# Editing a minibinder against a Flavobacteriales guanylate cyclase domain-containing protein

The surface this binder covers is mostly helical: a long stretch of leucine, isoleucine and phenylalanine side chains, bordered by charged residues, loops and strands. It belongs to a guanylate cyclase domain-containing protein from Flavobacteriales.

Target sequence: MANLEQIKTLNLKYNKASAFTRSFITFSINESLDSKNIELSIQNKINSLGTNFVQYFDDGKDADVALLFIDICDFSSKNSHLNGKQISAFFDEYYDLVIPIIYEFGGEIDKIIGDGIICLFGQPFLNKSINECILEADKCAKKIIVETKKKDKFKSKIAFHFGKINYFRNKSAFYNELTIVGKPLTELFRLESISENEKINYFVKYSYINNWNASLNQNTVLWSLEDIKPITTDLKGVDYKYTQTNKYYI

The binder has 64 residues in three helices and starts as: ETVFEVAEEIMEFMEVALELAEELGKEDVARMLRRMIRYAKAARNPASFLYRIVEFYRRYRAAQ

Predicted structure:
Amino acid sequence: MANLEQIKTLNLKYNKASAFTRSFITFSINESLDSKNIELSIQNKINSLGTNFVQYFDDGKDADVALLFIDICDFSSKNSHLNGKQISAFFDEYYDLVIPIIYEFGGEIDKIIGDGIICLFGQPFLNKSINECILEADKCAKKIIVETKKKDKFKSKIAFHFGKINYFRNKSAFYNELTIVGKPLTELFRLESISENEKINYFVKYSYINNWNASLNQNTVLWSLEDIKPITTDLKGVDYKYTQTNKYYI
Amino acid sequence: ETVFEVAEEIMEFMEVALELAEELGKEDVARMLRRMIRYAKAARNPASFLYRIVEFYRRYRAAQ
């Protein structure tokens, strides 16, 4: 049984905690703290994302998403002198710059691979049409290029793609993780391998017009679409024949 | 509310609940929370974090 002095002490200690946490502190003081009440509180909070959220992954649903692969330009050649501790601190600073921007535009991180970050914009994380998800991903990519350009060591390149992916829940004893799969993810990795520094990079179907024009044309005078270029390397599993880049001019 | 915001609030909640369980001498609850936090923190993103918590409780209930 909690007393008034204990209640006052805990409320002062956690006064800046979320309303969700503070209401649980009050409940726990007045009621018995047990695992069932903790479970119910957490379940109710997850359910605030909508009754779909958990089921989306249980059912292994498809989603149409925008995809970004964000990399540091010339990382290996510029940073070959850093030891492991210095590399870890370097990446922490980079992640502190980039990851908040991803979440600002409603993106979700799929994975981090050294200096590379893969993120997606779509259901169930961003409840918008695919065209709206592409717009948010475009704003995100542009802000990342601009902000990382302010520090020479963090100048970035971005592969921008979209398509239908599938969510899987791996049940392996050795790897139990929510996983995305699909041809667009393979295509994203191929695009990244030929991506140009300090630019947003796209696959394009046609030599004379891109398939991105509505989203790309919402840019300011500070961004310019460059000429469509043929792909000159063998990109296994890719049906696209052209690329295009968007470049920040400042 | 976004998935990231929900995940952050749940992480805060679990850490506070663990501290309360330890202060109140509720060792069974504290042990469950330590295991759940360890399992969920291994997730690489907020969505996987939340889904790991759902999976944790499914196993926990099955063992009761």
């Amino acid at each position: 049984m909690a007393n008034l002095e204990q209640i006052k002490t805990l409320n002062l200690k956690y006064n800046k905690a979320s309303a969700f946490t503070r209401s649980f502190i009050t409940f726990s003081i007045n009621e018995s703290l047990d695992s069932k009440n903790i479970e119910l509180s957490i379940q109710n909070k997850i359910n605030s994302l909508g009754t779909n959220f958990v089921q989306y992954f249980d059912d292994g649903k498809d989603a149409d998403v925008a995809l970004l692969f964000i990399d540091i330009c010339d990382f290996s050649s510029k940073n070959s002198h850093l030891n492991g501790k210095q590399i870890s601190a370097f990446f922490d600073e980079y992640y502190d710059l980039v990851i908040p921007i991803i979440y600002e535009f409603g993106g979700e991180i799929d994975k981090i691979i050294g200096d590379g970050i893969i993120c997606l914009f779509g259901q169930p994380f961003l409840n918008k049409s695919i065209n709206e998800c592409i717009l948010e991903a475009d704003k995100c990519a542009k802000k990342i290029i601009v902000e990382t350009k302010k520090k020479d060591k963090f100048k970035s390149k971005i592969a921008f793609h979209f398509g239908k992916i599938n969510y899987f829940r791996n049940k392996s004893a050795f790897y139990n993780e929510l996983t995305i799969v699909g041809k667009p993810l393979t295509e994203l990795f191929r695009l990244e391998s030929i991506s140009e520094n300090e630019k947003i990079n796209y696959f394009v179907k046609y030599s004379y017009i891109n398939n991105w024009n509505a989203s790309l044309n919402q840019n300011t005078v500070l961004w310019s679409l460059e000429d469509i270029k043929p792909i000159t390397t063998d990109l296994k599993g890719v049906d696209y024949k052209y690329t295009q880049t968007n470049k920040y001019y400042i | 509310e976004t998935v990231f915001e929900v995940a952050e609030e749940i992480m805060e909640f679990m850490e506070v609940a663990l501290e309360l369980a330890e202060e109140l001498g509720k060792e069974d609850v504290a042990r469950m929370l330590r295991r759940m936090i360890r399992y969920a923190k291994a997730a690489r993103n907020p969505a996987s974090f939340l889904y790991r918590i759902v999976e944790f409780y499914r196993r926990y209930r099955a063992a009761q």

All structures and outcomes here are computed rather than measured, with each change in binding reflecting how a structure prediction model scores that variant's interface. Each mutant is built on the working design, the best so far, and compared with it. Target residues are labelled as such; all others are the binder's.

## Ala47Leu and Tyr51Phe

Ala47Leu with Tyr51Phe, both in helix 3, leaves predicted binding about the same. Leu47 keeps alanine's contact with target Phe125 and also reaches target Phe57 and Leu178. Phe51, lacking a hydroxyl, gives up the hydrogen bond to target Asp58 and lies against target Phe57, Arg169 and Leu178. Added nonpolar contact may offset the lost bond. Neither edit is kept.

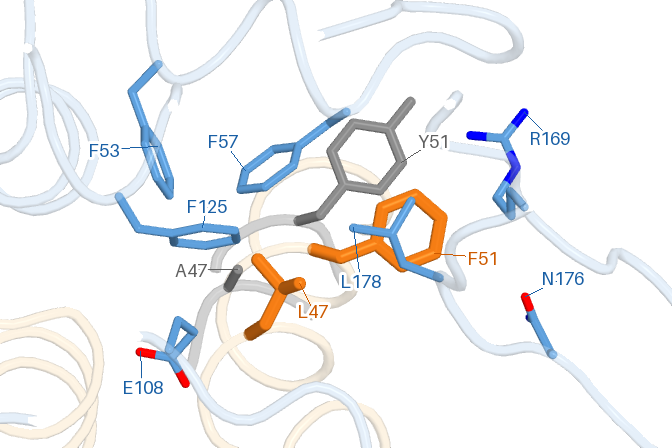
Tyr51Phe and Ala47Leu near target Phe57, Phe125 and Leu178, with old side chains gray, new ones orange and target residues blue. In every panel, a dashed line is a polar contact in that particular model; some don't hold up in repeat predictions, and the text doesn't count them.

## Glu23Arg, Ala47Phe and Tyr57Met

The mutant carrying Glu23Arg, Ala47Phe and Tyr57Met is level with the start by the score. In helix 1, position 23 trades a salt bridge with target Lys13 for contact with target Leu10. Phe47 meets target Phe53, Phe57, Phe125 and Leu178, while Met57 adds target Ile42. Again a larger hydrophobic residue at 47 comes with no net gain, and the starting design stays.

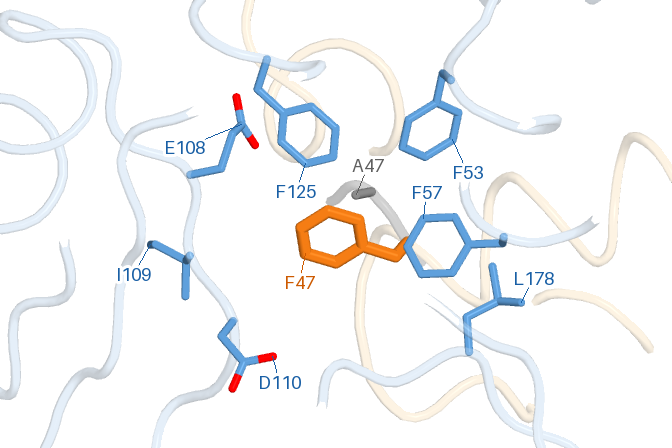
Ala47Phe among target Phe53, Phe57, Phe125 and Leu178.

## Glu23Lys, Val29Ala, Met36Phe and Arg58His

Together, Glu23Lys, Val29Ala, Met36Phe and Arg58His are predicted to weaken binding. The salt bridges from Glu23 to target Lys13 and from Arg58 to target Asp58 disappear. In helix 2, Ala29 only grazes target Asp34, where valine rests firmly, and Phe36 stays as marginal as methionine. Since the previous mutant tolerates losing Glu23, the changes at 58 and 29 are likelier causes. All four are dropped.

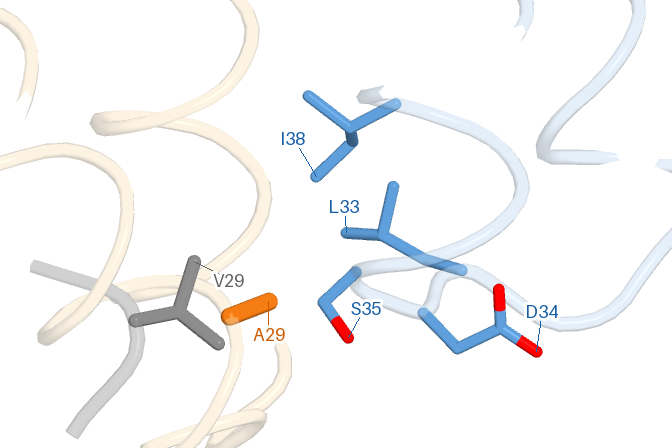
Val29Ala beside target Asp34, Ser35 and Ile38.

## Glu1Gln and Phe4His

Glu1Gln and Phe4His, at the binder's N-terminal end, are predicted to strengthen binding. Gln1 replaces a salt bridge to target Lys45 with a hydrogen bond, and His4 sits against target Tyr103 as phenylalanine does. Elsewhere, Asn45 gains a hydrogen bond to the backbone of target Asp110. These modest differences do not clearly explain the gain. Both edits enter the working design.

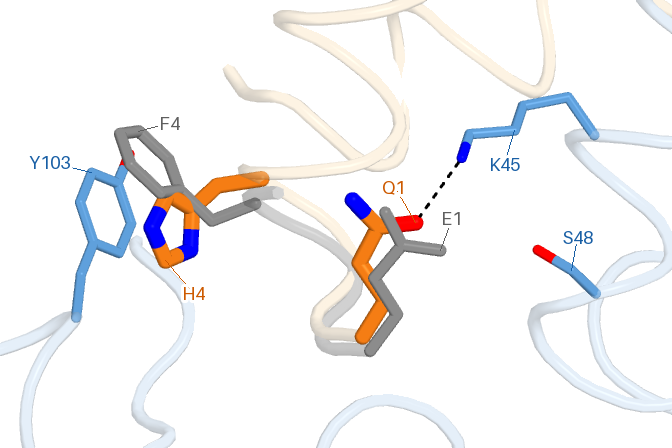
Glu1Gln and Phe4His with target Lys45, Ser48 and Tyr103.

## Phe13Ala, Leu20Phe, Lys26Asp and Arg44Leu

Combining Phe13Ala, Leu20Phe, Lys26Asp and Arg44Leu gives a mutant that is inferior by the score. Phe13, midway along helix 1, fits among target Phe20, Phe24, Ile38, Ser41 and Ile42; alanine cannot reach the last three. In the loops, Asp26 has no stable contact and Leu44 loses arginine's hydrogen bond to target Tyr175. Phe20 of the binder covers more surface than leucine, but probably cannot make up for the vacated hydrophobic pocket. None is kept.

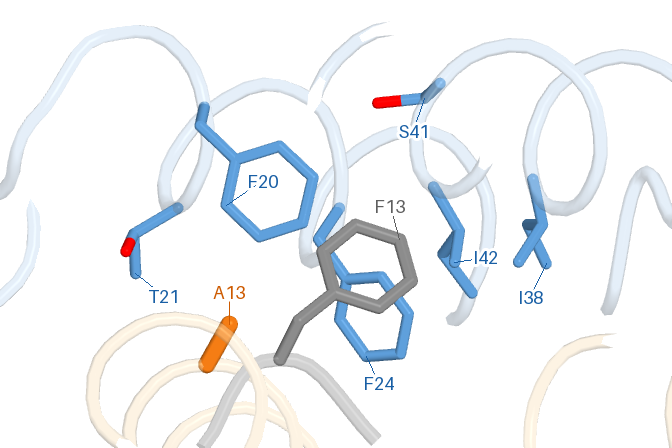
Phe13Ala surrounded by target Phe20, Phe24, Ile38 and Ile42.

## Lys26Arg and Tyr57Leu

Predicted binding is essentially unchanged by Lys26Arg and Tyr57Leu. Arg26 turns a glancing loop contact into a hydrogen bond with the backbone of target Leu33. Leu57 covers target Glu39 and Ile42 just as tyrosine does, suggesting that the ring is dispensable. The working design stays as it is.

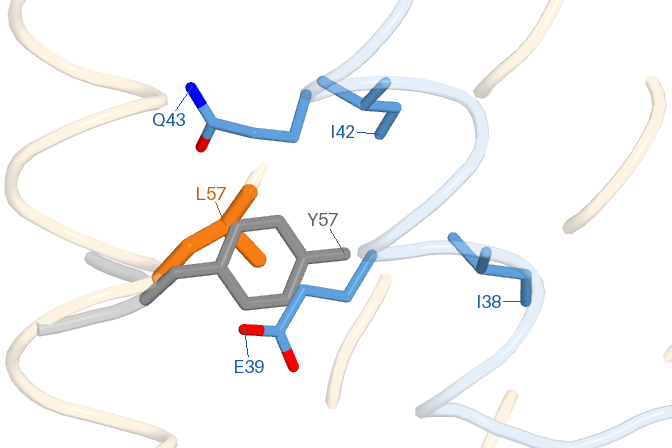
Tyr57Leu next to target Glu39 and Ile42.

## Glu23Ala, Pro46Ala, Ala47Gly and Tyr57Leu

With Glu23Ala, Pro46Ala, Ala47Gly and Tyr57Leu, the design is superior by the score. At the start of helix 3, Ala46 largely withdraws from target Glu108, while Gly47 gives up target Phe125 and hydrogen-bonds to that glutamate through its backbone. Asn45 also settles against it, so the smaller residues may let this turn fit more closely. Ala23 touches target Gln6, and Leu57 preserves tyrosine's contacts. All four are carried forward, with no way to credit one alone.

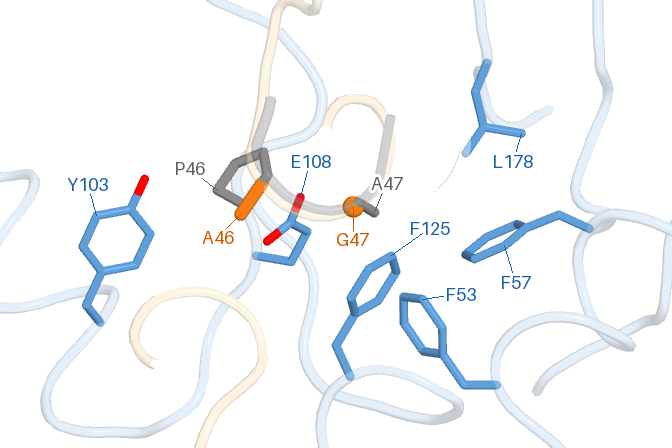
Ala47Gly and Pro46Ala near target Tyr103, Glu108 and Phe125.

## Glu9Pro, Ala23Met, Leu50Tyr and Arg58Met

Glu9Pro, Ala23Met, Leu50Tyr and Arg58Met are predicted to weaken binding sharply. Pro9 loses the salt bridge to target Lys45 and, having no backbone NH, may distort helix 1. Met58 loses the bridge to target Asp58. Met23 adds contact with target Leu10, and Tyr50 with target Leu49, but these apparently fail to compensate. The set is discarded.

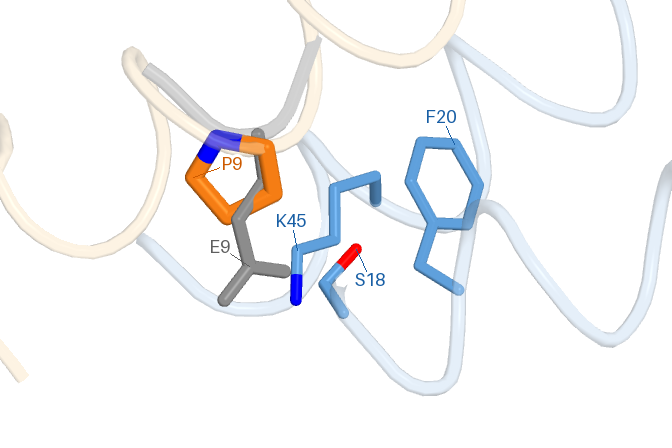
Glu9Pro facing target Ser18, Phe20 and Lys45.

## Val3Pro, Leu24Gln and Ile53Thr

By the score, the mutant with Val3Pro, Leu24Gln and Ile53Thr is superior. Pro3 retains valine's contacts with target Leu49, Phe53 and Phe125, and sits in the first turn of helix 1, where proline is generally well tolerated. Gln24 keeps target Leu33 but leaves target Ile7, and Thr53, like isoleucine, only skims target Ile42 and Ile46. The contacts offer no clear reason for the improvement. All three edits join the working design.

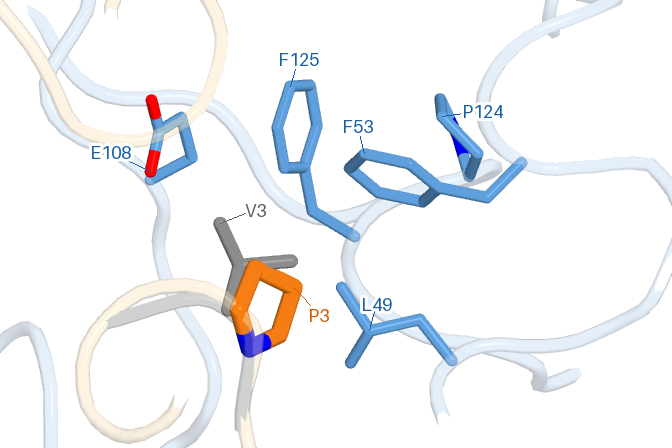
Val3Pro against target Leu49, Phe53 and Phe125.

## Ala17Leu, Glu19Asp and Arg52Ala

Introducing Ala17Leu, Glu19Asp and Arg52Ala is predicted to weaken binding. Leu17 gains firm contact with target Phe24, Ile25 and Ile38, yet neighboring Val16 loses target Tyr14 and Ile25, possibly through crowding. The shorter Asp19 still pairs with target Lys13 but no longer hydrogen-bonds to target Tyr14. Ala52 removes a positive charge near target Arg169, along with a hydrogen bond to the backbone of target Asn176. These edits are left behind.

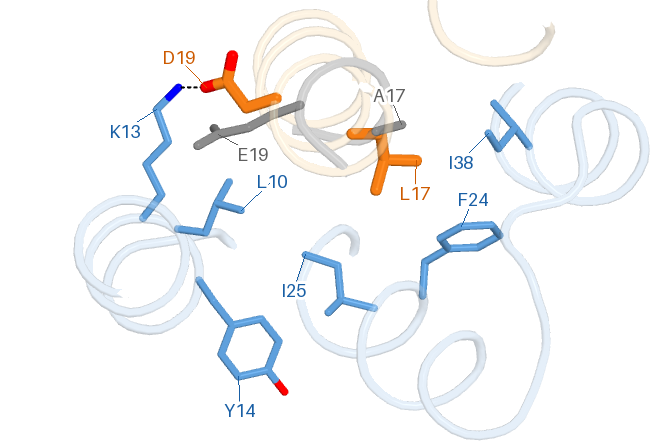
Ala17Leu and Glu19Asp with target Lys13, Tyr14, Phe24 and Ile25.

## Pro3Ala and Ala43Gly

The pair Pro3Ala and Ala43Gly is predicted to strengthen binding. Ala3 lets go of target Leu49 and Phe53 but forms a backbone-to-backbone hydrogen bond with target Phe125, plausibly using the NH that proline lacks. Gly43, in the loop before helix 3, makes no lasting contact, though its flexibility may help Asn45 form its new hydrogen bond to target Glu108. Thr2 also meets target Gly106. Both edits are kept.

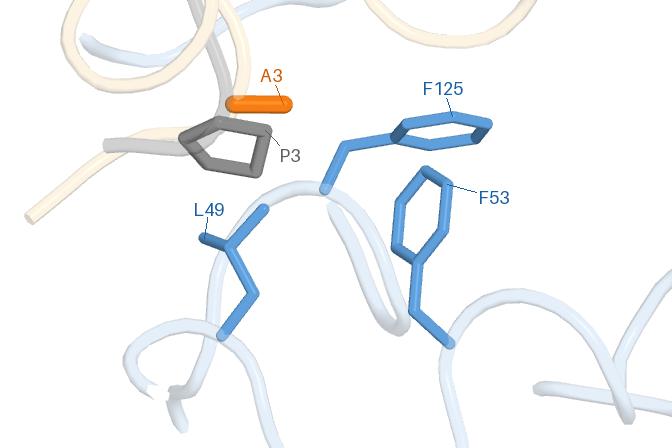
Pro3Ala beside target Leu49, Phe53 and Phe125.

## Glu9Tyr and Gly47Trp

Glu9Tyr with Gly47Trp is far inferior by the score. Trp47 touches a broad patch including target Phe53, Phe57, Glu108 and Leu178, but the binder shifts and Ala3 loses its backbone bond to target Phe125. Tyr9 also forfeits the salt bridge to target Lys45. Leucine and phenylalanine are tolerated at 47 in the starting design, so tryptophan may exceed the available room, or the lost charge may matter more. Neither is retained.

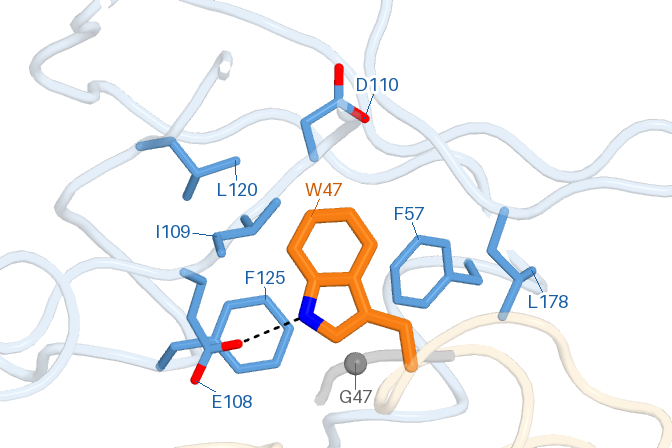
Gly47Trp amid target Phe57, Glu108, Phe125 and Leu178.

## His4Phe, Ala46Pro and Gly47Ala

His4Phe, Ala46Pro and Gly47Ala, which restore three starting residues, are predicted to weaken binding greatly. Phe4 still lies on target Tyr103, Pro46 presses on target Tyr103 and Glu108, and Ala47 keeps the backbone bond to that glutamate. Asn45, however, loses both its hydrogen bond and its close fit there, suggesting that the bulkier, stiffer turn displaces it. The reversions are rejected.

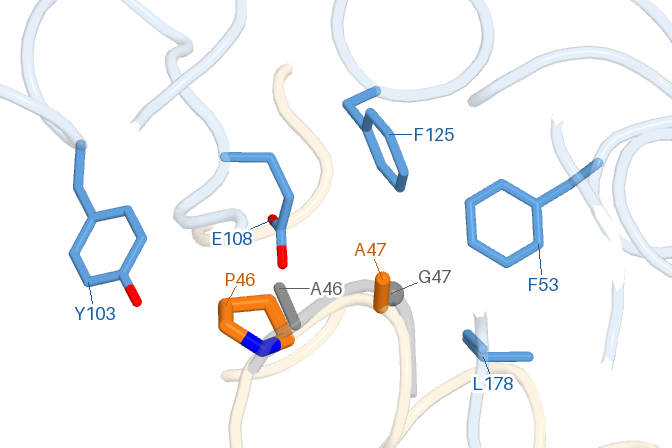
Gly47Ala and Ala46Pro near target Tyr103, Glu108 and Phe125.

## His4Pro, Ala46Pro, Ser48Glu and Thr53Val

A mutant bearing His4Pro, Ala46Pro, Ser48Glu and Thr53Val is far inferior to the working design by the score. Both prolines contact target Tyr103, Glu48 leans on target Leu178, and Val53 loosens from target Ile42. Asn45 again loses its hydrogen bond to target Glu108, even with Gly47 present. Pro46 is a plausible shared cause, although this mutant and the previous one also both replace His4. Nothing is carried forward.

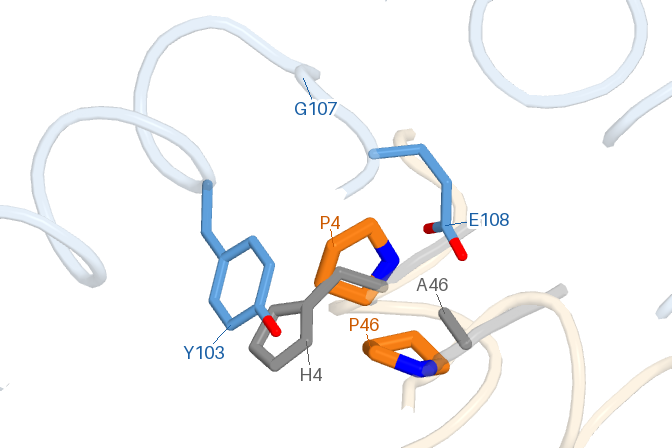
His4Pro and Ala46Pro by target Tyr103, Gly107 and Glu108.

## Ala3Glu and Glu12Ala

Making Ala3Glu and Glu12Ala in helix 1 is predicted to weaken binding substantially. Glu3 loses the backbone bond to target Phe125 and brings a negative charge close to target Glu108. Ala12 cannot replace glutamate's hydrogen bonds to target Ser18 and Thr21. Repulsion and the missing polar anchor could each contribute, and both edits are dropped.

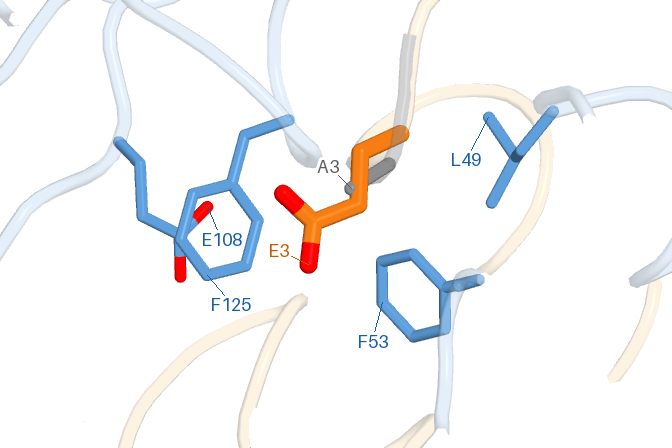
Ala3Glu with target Leu49, Glu108 and Phe125.

## Ala3Val, Glu9Gln, Glu12Lys and Ala46Val

Ala3Val, Glu9Gln, Glu12Lys and Ala46Val leave the design inferior by the score. Val3 regains target Leu49 and Phe53 but lacks the backbone bond to target Phe125. Gln9 reduces the salt bridge with target Lys45 to a hydrogen bond, and Lys12 abandons target Ser18 and Thr21 for target Tyr14. These losses seem to outweigh Val46's new contact with target Tyr103 and backbone bond to target Glu108. The working design stands.

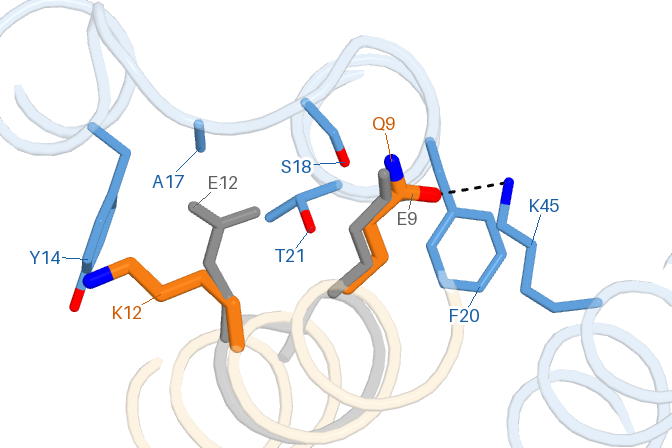
Glu9Gln and Glu12Lys near target Tyr14, Ser18, Thr21 and Lys45.

## The final design

The best design overall is the one reached with Pro3Ala and Ala43Gly. It is far superior to the start by the score, and its interface is predicted with confidence. Its net edits are Glu1Gln, Val3Ala, Phe4His, Glu23Ala, Leu24Gln, Ala43Gly, Pro46Ala, Ala47Gly, Ile53Thr and Tyr57Leu.

Final sequence: QTAHEVAEEIMEFMEVALELAEAQGKEDVARMLRRMIRYAKAGRNAGSFLYRTVEFLRRYRAAQ

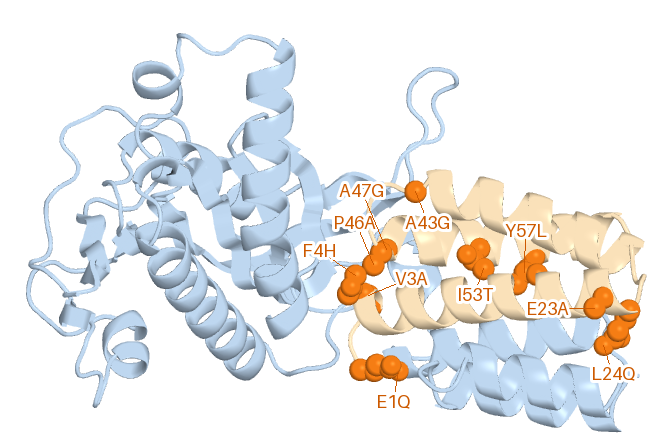
The whole final complex, with the target pale blue, the binder pale orange and side chains that differ from the start as orange spheres.

## What this target wants from a binder

Every mutant combines edits, so preferences at single positions are inferences. The predictions favor a hydrophobic face on helix 1, with a large aromatic at 13 supported by Val6, Ile10, Val16 and Leu20. Met32, Leu33, Leu50, Tyr51 and Leu57 extend that face across the other helices.

Around it, they favor matched polar partners: Glu9 for target Lys45, Glu12 for target Ser18 and Thr21, Glu19 for target Lys13 and Tyr14, and Arg58 for target Asp58. Near target Glu108 and Phe125, they favor small residues, alanine at 3 and 46 and glycine at 43 and 47, which appear to let the backbone and Asn45 form hydrogen bonds. His4 accompanies them against target Tyr103.

The predictions argue against shrinking Phe13, removing the charges at 9, 12 or 58, and placing an acid at 3, proline at 9 or 46, or tryptophan at 47. Extra hydrophobic contact repeatedly fails to improve predicted binding when it comes at the cost of these polar anchors.